# Side-chain substitutions in a minibinder against a Streptomyces histidine phosphatase

The target was a histidine phosphatase family protein from Streptomyces, possibly a single domain of it. The site combined helices and loops, offering aromatic and aliphatic surfaces interspersed with charged side chains.

Target sequence: MARPCRIFTGTSVIPSSFLGCRPRPYRVYAPLMKSAVVRVQFVRRPFDDDSRRARFGHGDPCPGHEGLRGPDTGDWAGRTLDEISAEDPAAVHRWLTDPDYAPPGGESVTALIARVGAALAGLAAGTHRAVVDQAVVRAAVVHALELPAAAFWRLDVRPDTVTTLTGRLGRWNLQLGRPLDT

Starting 64-residue minibinder: SIVEEHLAEARAEGIEISEEALARLLAVKEEAVARRYGGRASPEEYERDLWDFYDRIRKLFTMF

Structure prediction before any mutation:
Amino acid sequence: MARPCRIFTGTSVIPSSFLGCRPRPYRVYAPLMKSAVVRVQFVRRPFDDDSRRARFGHGDPCPGHEGLRGPDTGDWAGRTLDEISAEDPAAVHRWLTDPDYAPPGGESVTALIARVGAALAGLAAGTHRAVVDQAVVRAAVVHALELPAAAFWRLDVRPDTVTTLTGRLGRWNLQLGRPLDT
Amino acid sequence: SIVEEHLAEARAEGIEISEEALARLLAVKEEAVARRYGGRASPEEYERDLWDFYDRIRKLFTMF
Repeated sequence: MARPCRIFTGTSVIPSSFLGCRPRPYRVYAPLMKSAVVRVQFVRRPFDDDSRRARFGHGDPCPGHEGLRGPDTGDWAGRTLDEISAEDPAAVHRWLTDPDYAPPGGESVTALIARVGAALAGLAAGTHRAVVDQAVVRAAVVHALELPAAAFWRLDVRPDTVTTLTGRLGRWNLQLGRPLDT
Repeated sequence: SIVEEHLAEARAEGIEISEEALARLLAVKEEAVARRYGGRASPEEYERDLWDFYDRIRKLFTMF
């Protein structure tokens, strides 16, 4: 293997390419190419009474993983679809159709995807298990597979399954929902 | 109808969505479709766009 060819001038080193010595390429060592693997196991949080009554969520926390908290619906949080659509049905339509639109004081689908993506990128090596809103699982899949934001609405994540992302160097593989062991 | 079908699907998932809310959102959607296509959408394009919109309403409250 070629190594840097050194020409000594006092206390400095000169690469061999300037003085006729051939420097050895700095080898990317095989252990360095075995970068750490991140595995994230998402469990969809069970329905609560608010969801059953079509109330917008409050951005429920995910302990230990702040960036995996539920979607922030801003001024809509805790209110029903009936209430919001009576006041501003165009805003509801826009939120459902424009991924860059955000409820007042809340976050858009695009912003949610970006936040969850940043959280994934910040995870330490190893296995993480997170109980999250389905929206967070959808956002993670959209980010990980580099899908268009509109694909967010085309994903269904069953509550009785585990969705797994396995990543290295920003590349993610998705394992589609595996049944929870009952 | 499409509306009745989507109400039944939401109910099967345990989510209560009012007929009044759906009617308001449908009216907004129909106006938006008219603007988007200038009244020139084929019946298939219109039905696909409407179906997709109702599917998103159904999925909305499963996400929290």

All structures and binding outcomes here were computed, not measured. Each step made one substitution in the template, meaning the best design so far, and was compared with it.

## Step 1: M63I

The predicted affinity change for M63I was a decline from the template. In the binder's C-terminal tail, M63 had packed against target P71, W95, A135, F152 and W153. Isoleucine kept only A135 and F152 and lost a backbone hydrogen bond to target Q134. Its shorter, branched side chain probably could not follow methionine into this aromatic pocket.

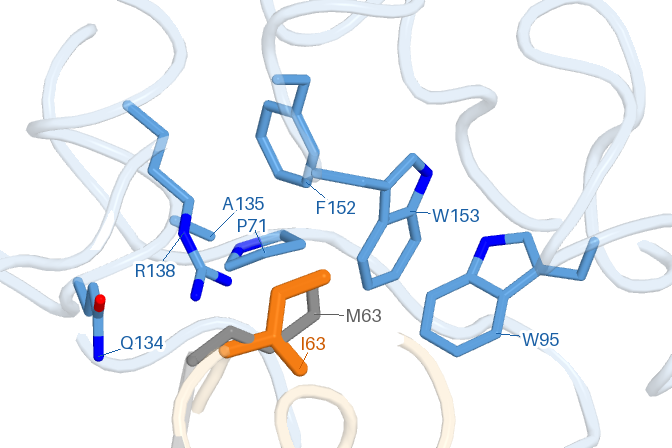
M63I near target W95, F152 and W153, with the old side chain gray, the new one orange and target residues blue. Each close-up shows one of several predicted models, with close polar atoms joined by dashes; some don't hold up in repeat predictions, and the text doesn't count them.

## Step 2: R58N

Binding was modelled for R58N, and the substitution hurt it. Arginine, in the binder's third helix, had formed a salt bridge with target D156, whereas asparagine found no lasting partner. The bridge need not have been the cause: asparagine suits helices poorly, and neighboring binder residues L60 and F61 also shifted their packing.

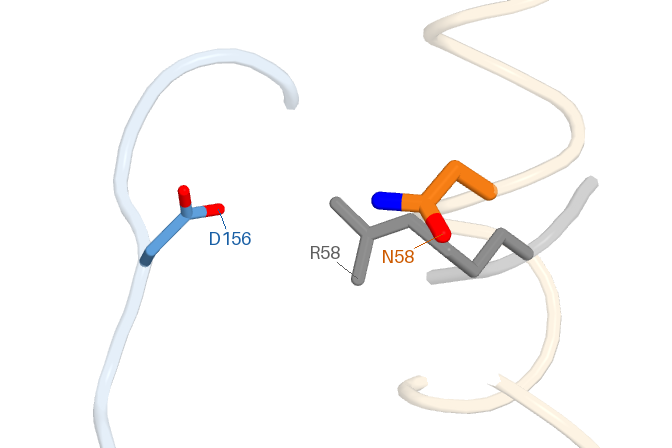
R58N beside target D156.

## Step 3: A32G

Predicted binding by the A32G variant trailed that of the template. Alanine in the binder's second helix had only grazed target H93, and glycine lost that contact. With so little contact at stake, glycine's tendency to loosen helices may have mattered more.

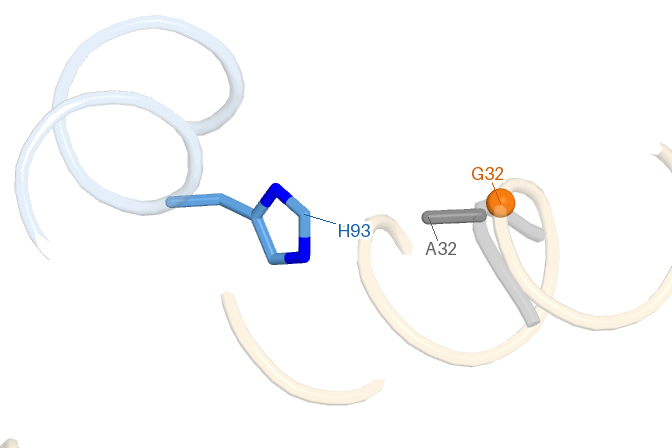
A32G beside target H93.

## Step 4: L60K

Here L60K lowered predicted binding sharply. Leucine in the third helix had nestled among target F56, W95, L96 and W153, and lysine retained only F56 and W95. Farther away, binder R24 lost its salt bridge to target D82. Placing a charge among these oily side chains was probably costly.

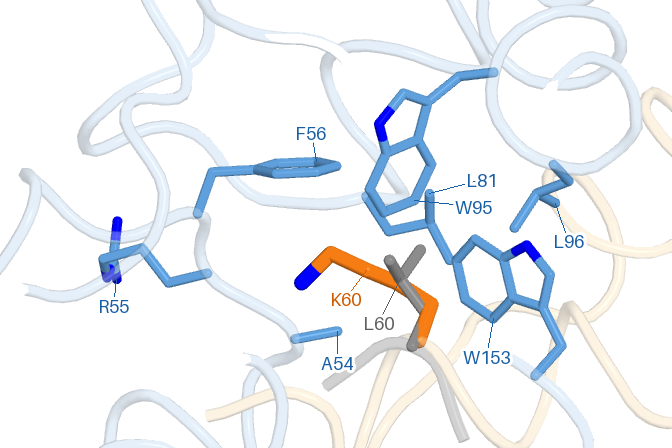
L60K among target F56, W95, L96 and W153.

## Step 5: T62W

For T62W, the computed affinity fell below the template's. Threonine, at the end of the third helix, had hydrogen-bonded through its side chain to target Q134 and R138. Tryptophan kept the backbone bonds to target R44 and Q134 but traded the side-chain bonds for packing on F47 and D156. Binder K59 also ended up near the like-charged target R138. Extra bulk apparently could not replace a well-placed hydroxyl.

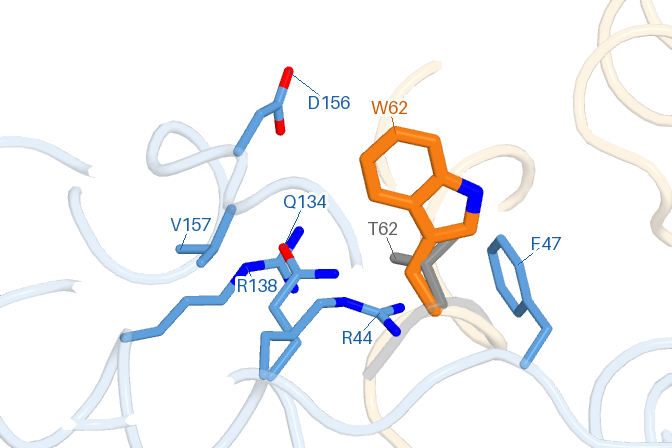
T62W near target F47, Q134, R138 and D156.

## Step 6: F64L

When F64L was evaluated, it weakened predicted binding. The binder's terminal phenylalanine had lain against target F56, G57, P71 and T73. Leucine shifted to target A54, R55 and F56, with a backbone hydrogen bond to S51. A broad ring seemed better able to span the original loop surface.

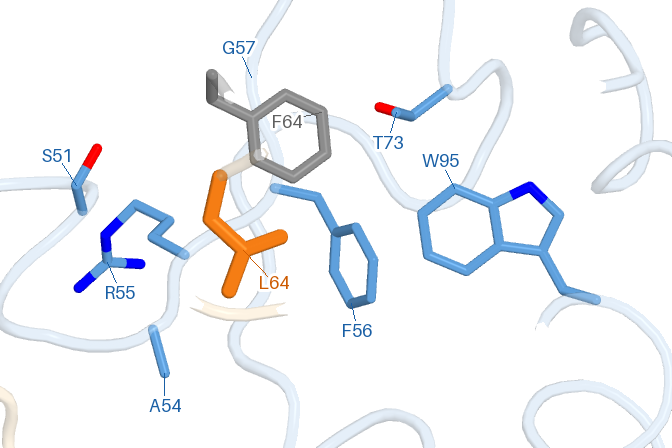
F64L near target S51, A54, R55, F56, G57 and T73.

## Step 7: R58A

Modelled binding by the R58A variant resembled the template's, so the template stayed. Like asparagine, alanine gave up the salt bridge to target D156, although binder H6 now hydrogen-bonded to that residue. The bridge thus looked dispensable. Alanine's greater comfort in a helix may explain why it fared better than asparagine.

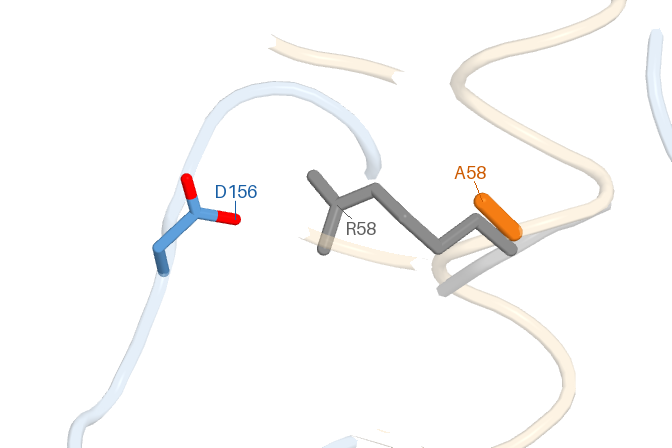
R58A beside target D156.

## Step 8: F61M

F61M kept predicted binding steady and was not adopted. At this third-helix position, methionine covered the same target residues as phenylalanine: A54, R55, F56 and L81. A sizeable nonpolar side chain apparently sufficed, with or without a ring.

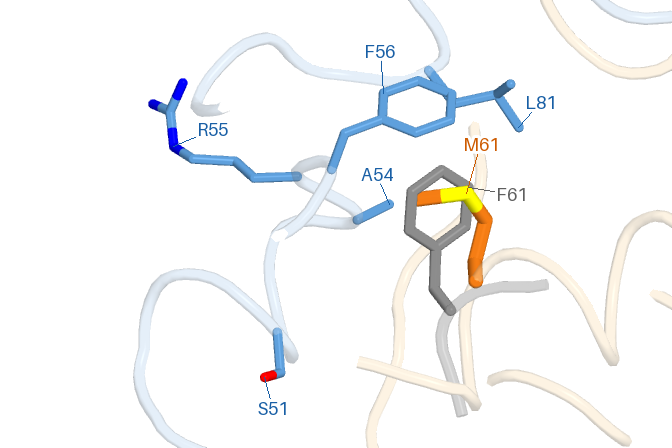
F61M near target A54, R55, F56 and L81.

## Step 9: K59V

The affinity prediction for K59V was a drop from the template. From the third helix, lysine had formed a salt bridge with target D156 and a hydrogen bond to the backbone of target W153. Valine merely brushed these residues and R138. Both lysine's reach and its charged tip probably counted.

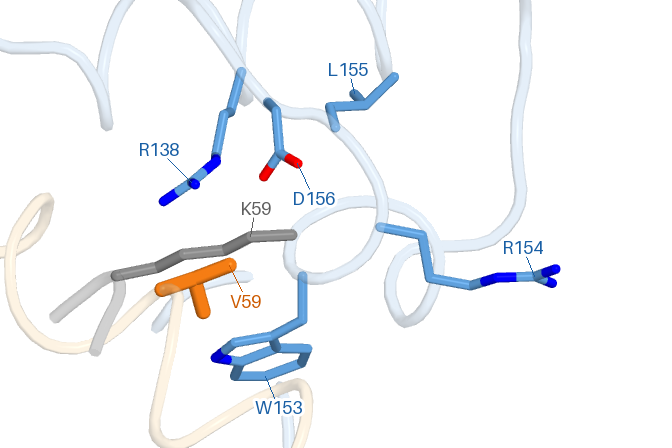
K59V near target R138, W153 and D156.

## Step 10: F53L

Binding was computed for F53L and came out weaker. The binder's phenylalanine, in the third helix, had rested on H93, L96 and T97 of a target helix. Leucine made only glancing contact with H93 and L96, suggesting that it was too small to cover the patch.

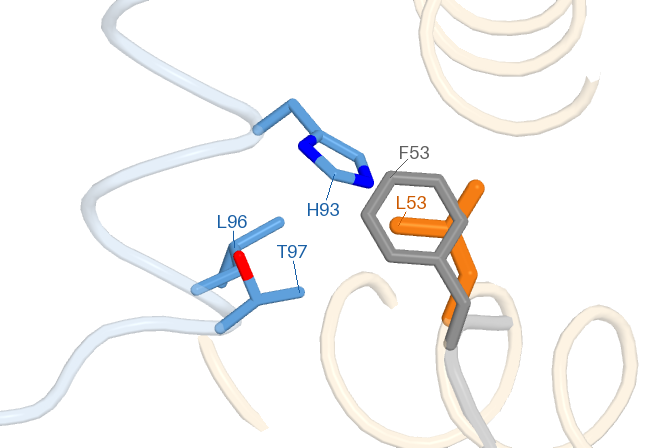
F53L facing target H93, L96 and T97.

## Step 11: I15Y

Predicted binding by the I15Y variant surpassed the template's, making it the new template. Both side chains packed on target F47 from the loop after the binder's first helix, but tyrosine offered a ring that may suit this aromatic partner better. Next door, binder E16 gained packing on target R52 and R53 and a salt bridge to R53, while binder R24 lost its bonds to target D82 and S85. The gain could have come from the ring, the rearrangement or both.

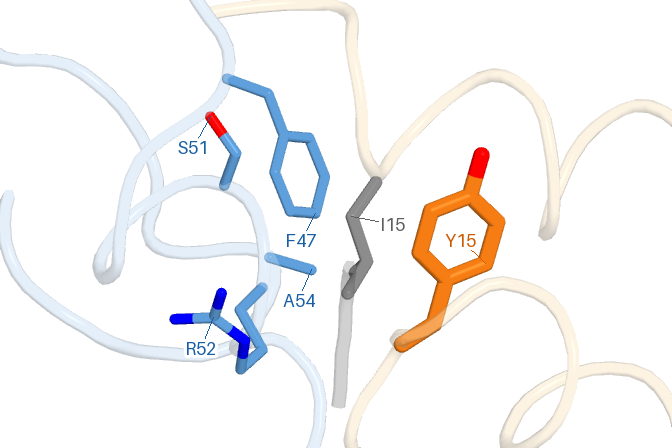
I15Y near target F47, S51, R52 and A54.

## Step 12: F61D

Here F61D reduced modelled binding by a wide margin. In the Y15 template, binder F61 had packed against target R52, R53, A54 and L81. Aspartate abandoned them for a salt bridge with target R44 and contact with S51. Given that methionine had been tolerated, the likely problem was lost nonpolar coverage, which the new charge pair did not repay.

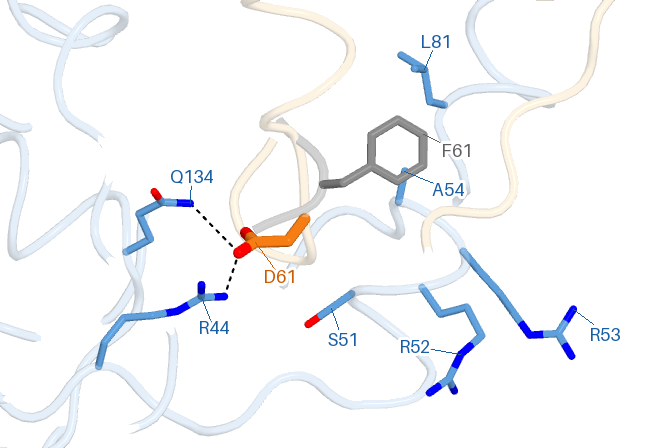
F61D near target R44, S51, R52, R53, A54 and L81.

## Step 13: A32L

Expected affinity for A32L slipped below the template's. Leucine turned alanine's light contact with target H93 into real packing, and nothing else changed, so the contacts did not explain the decline. Alanine had now outperformed both a smaller and a larger residue at this position.

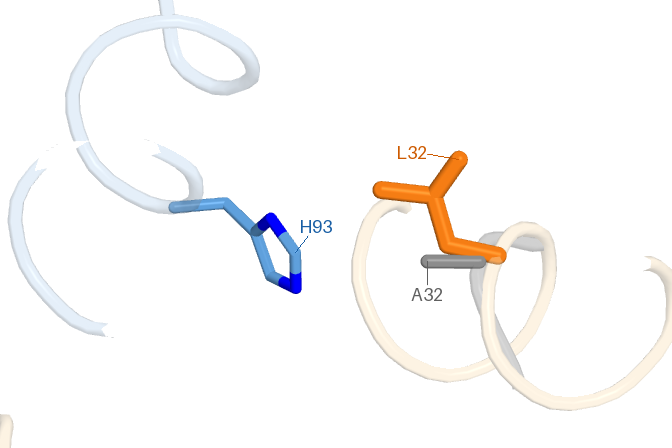
A32L beside target H93.

## Step 14: K29A

Binding was evaluated for K29A, which helped it in the prediction and was carried into the template alongside Y15. Lysine in the second helix had packed on target H93, which alanine scarcely reached. The contacts offered no reason for the gain. Alanine may have steadied the helix or spared the cost of confining a flexible, charged side chain.

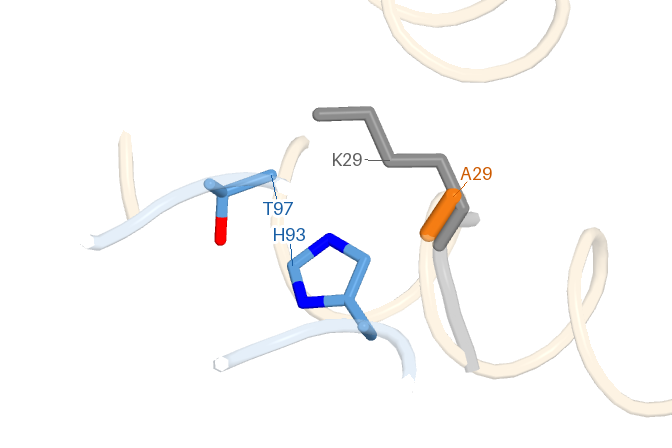
K29A near target H93 and T97.

## Step 15: E4R

Computed binding by the E4R variant roughly matched the template's, and the substitution was left out. Neither glutamate nor arginine held any contact with the target from this spot in the first helix, which probably explained why reversing the charge mattered so little.

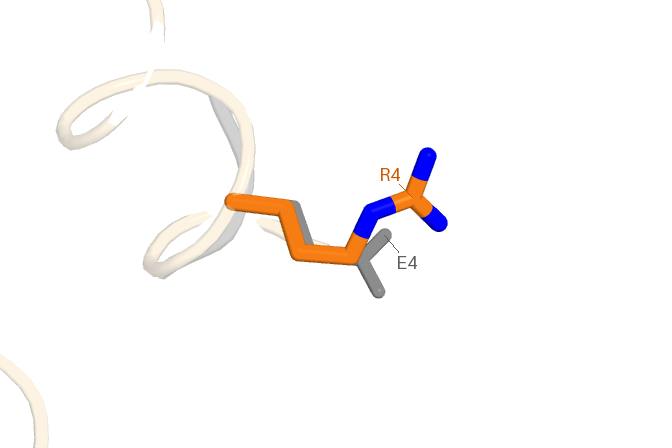
E4R, with no target residue close enough to be drawn.

## Step 16: M63N

M63N lowered predicted binding. Methionine had packed against target W95, A135, F152 and W153, with backbone hydrogen bonds to Q134 and A135. Asparagine left that pocket and instead hydrogen-bonded to target S51 and the backbone of P46. As with isoleucine, the result suggested that the pocket needed a long, nonpolar occupant.

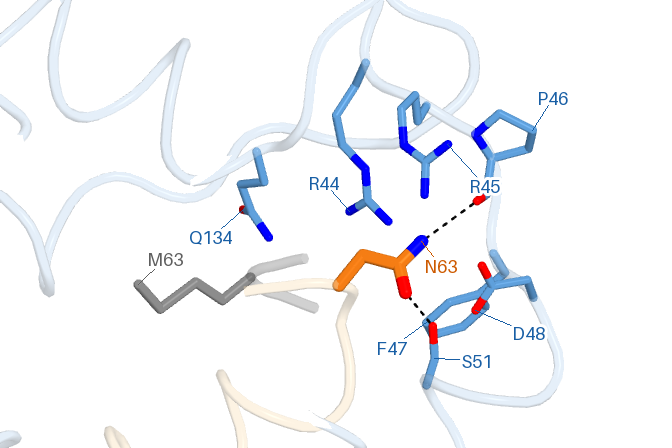
M63N near target P46, S51 and Q134.

## The final design

The best design combined I15Y and K29A. Its predicted binding was far better than the starting design's, and its interface was modelled with confidence.

Final sequence: SIVEEHLAEARAEGYEISEEALARLLAVAEEAVARRYGGRASPEEYERDLWDFYDRIRKLFTMF

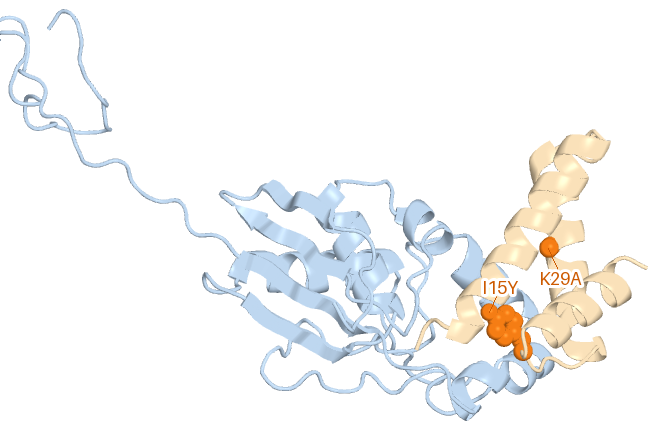
The final complex, with the target pale blue, the binder pale orange and the side chains changed by I15Y and K29A as orange spheres.

## What this target wants from a binder

The predictions favored a nonpolar anchor built from the binder's third helix and tail. It comprised leucine at 60 against target F56 and W95, phenylalanine or methionine at 61 against target L81, and methionine at 63 among target W95, F152 and W153. Phenylalanine was preferred over leucine at both 53 and 64.

Among polar residues, the models favored binder K59 reaching target D156 and binder T62 hydrogen-bonding to target Q134. Toward the edges, they preferred tyrosine at 15 against target F47, and alanine at 29 and 32 near target H93. Binder E16, S18, L25, V28 and R56 also contacted the target, but were never varied. Position 4 tolerated a charge reversal, and position 58 accepted alanine but not asparagine.

The changes to avoid most were lysine at 60 and aspartate at 61, both of which put a charge into nonpolar packing and caused the large predicted losses. The predictions also disfavored shortening the side chains at 59 and 63, adding bulk at 62, and placing glycine or leucine at 32.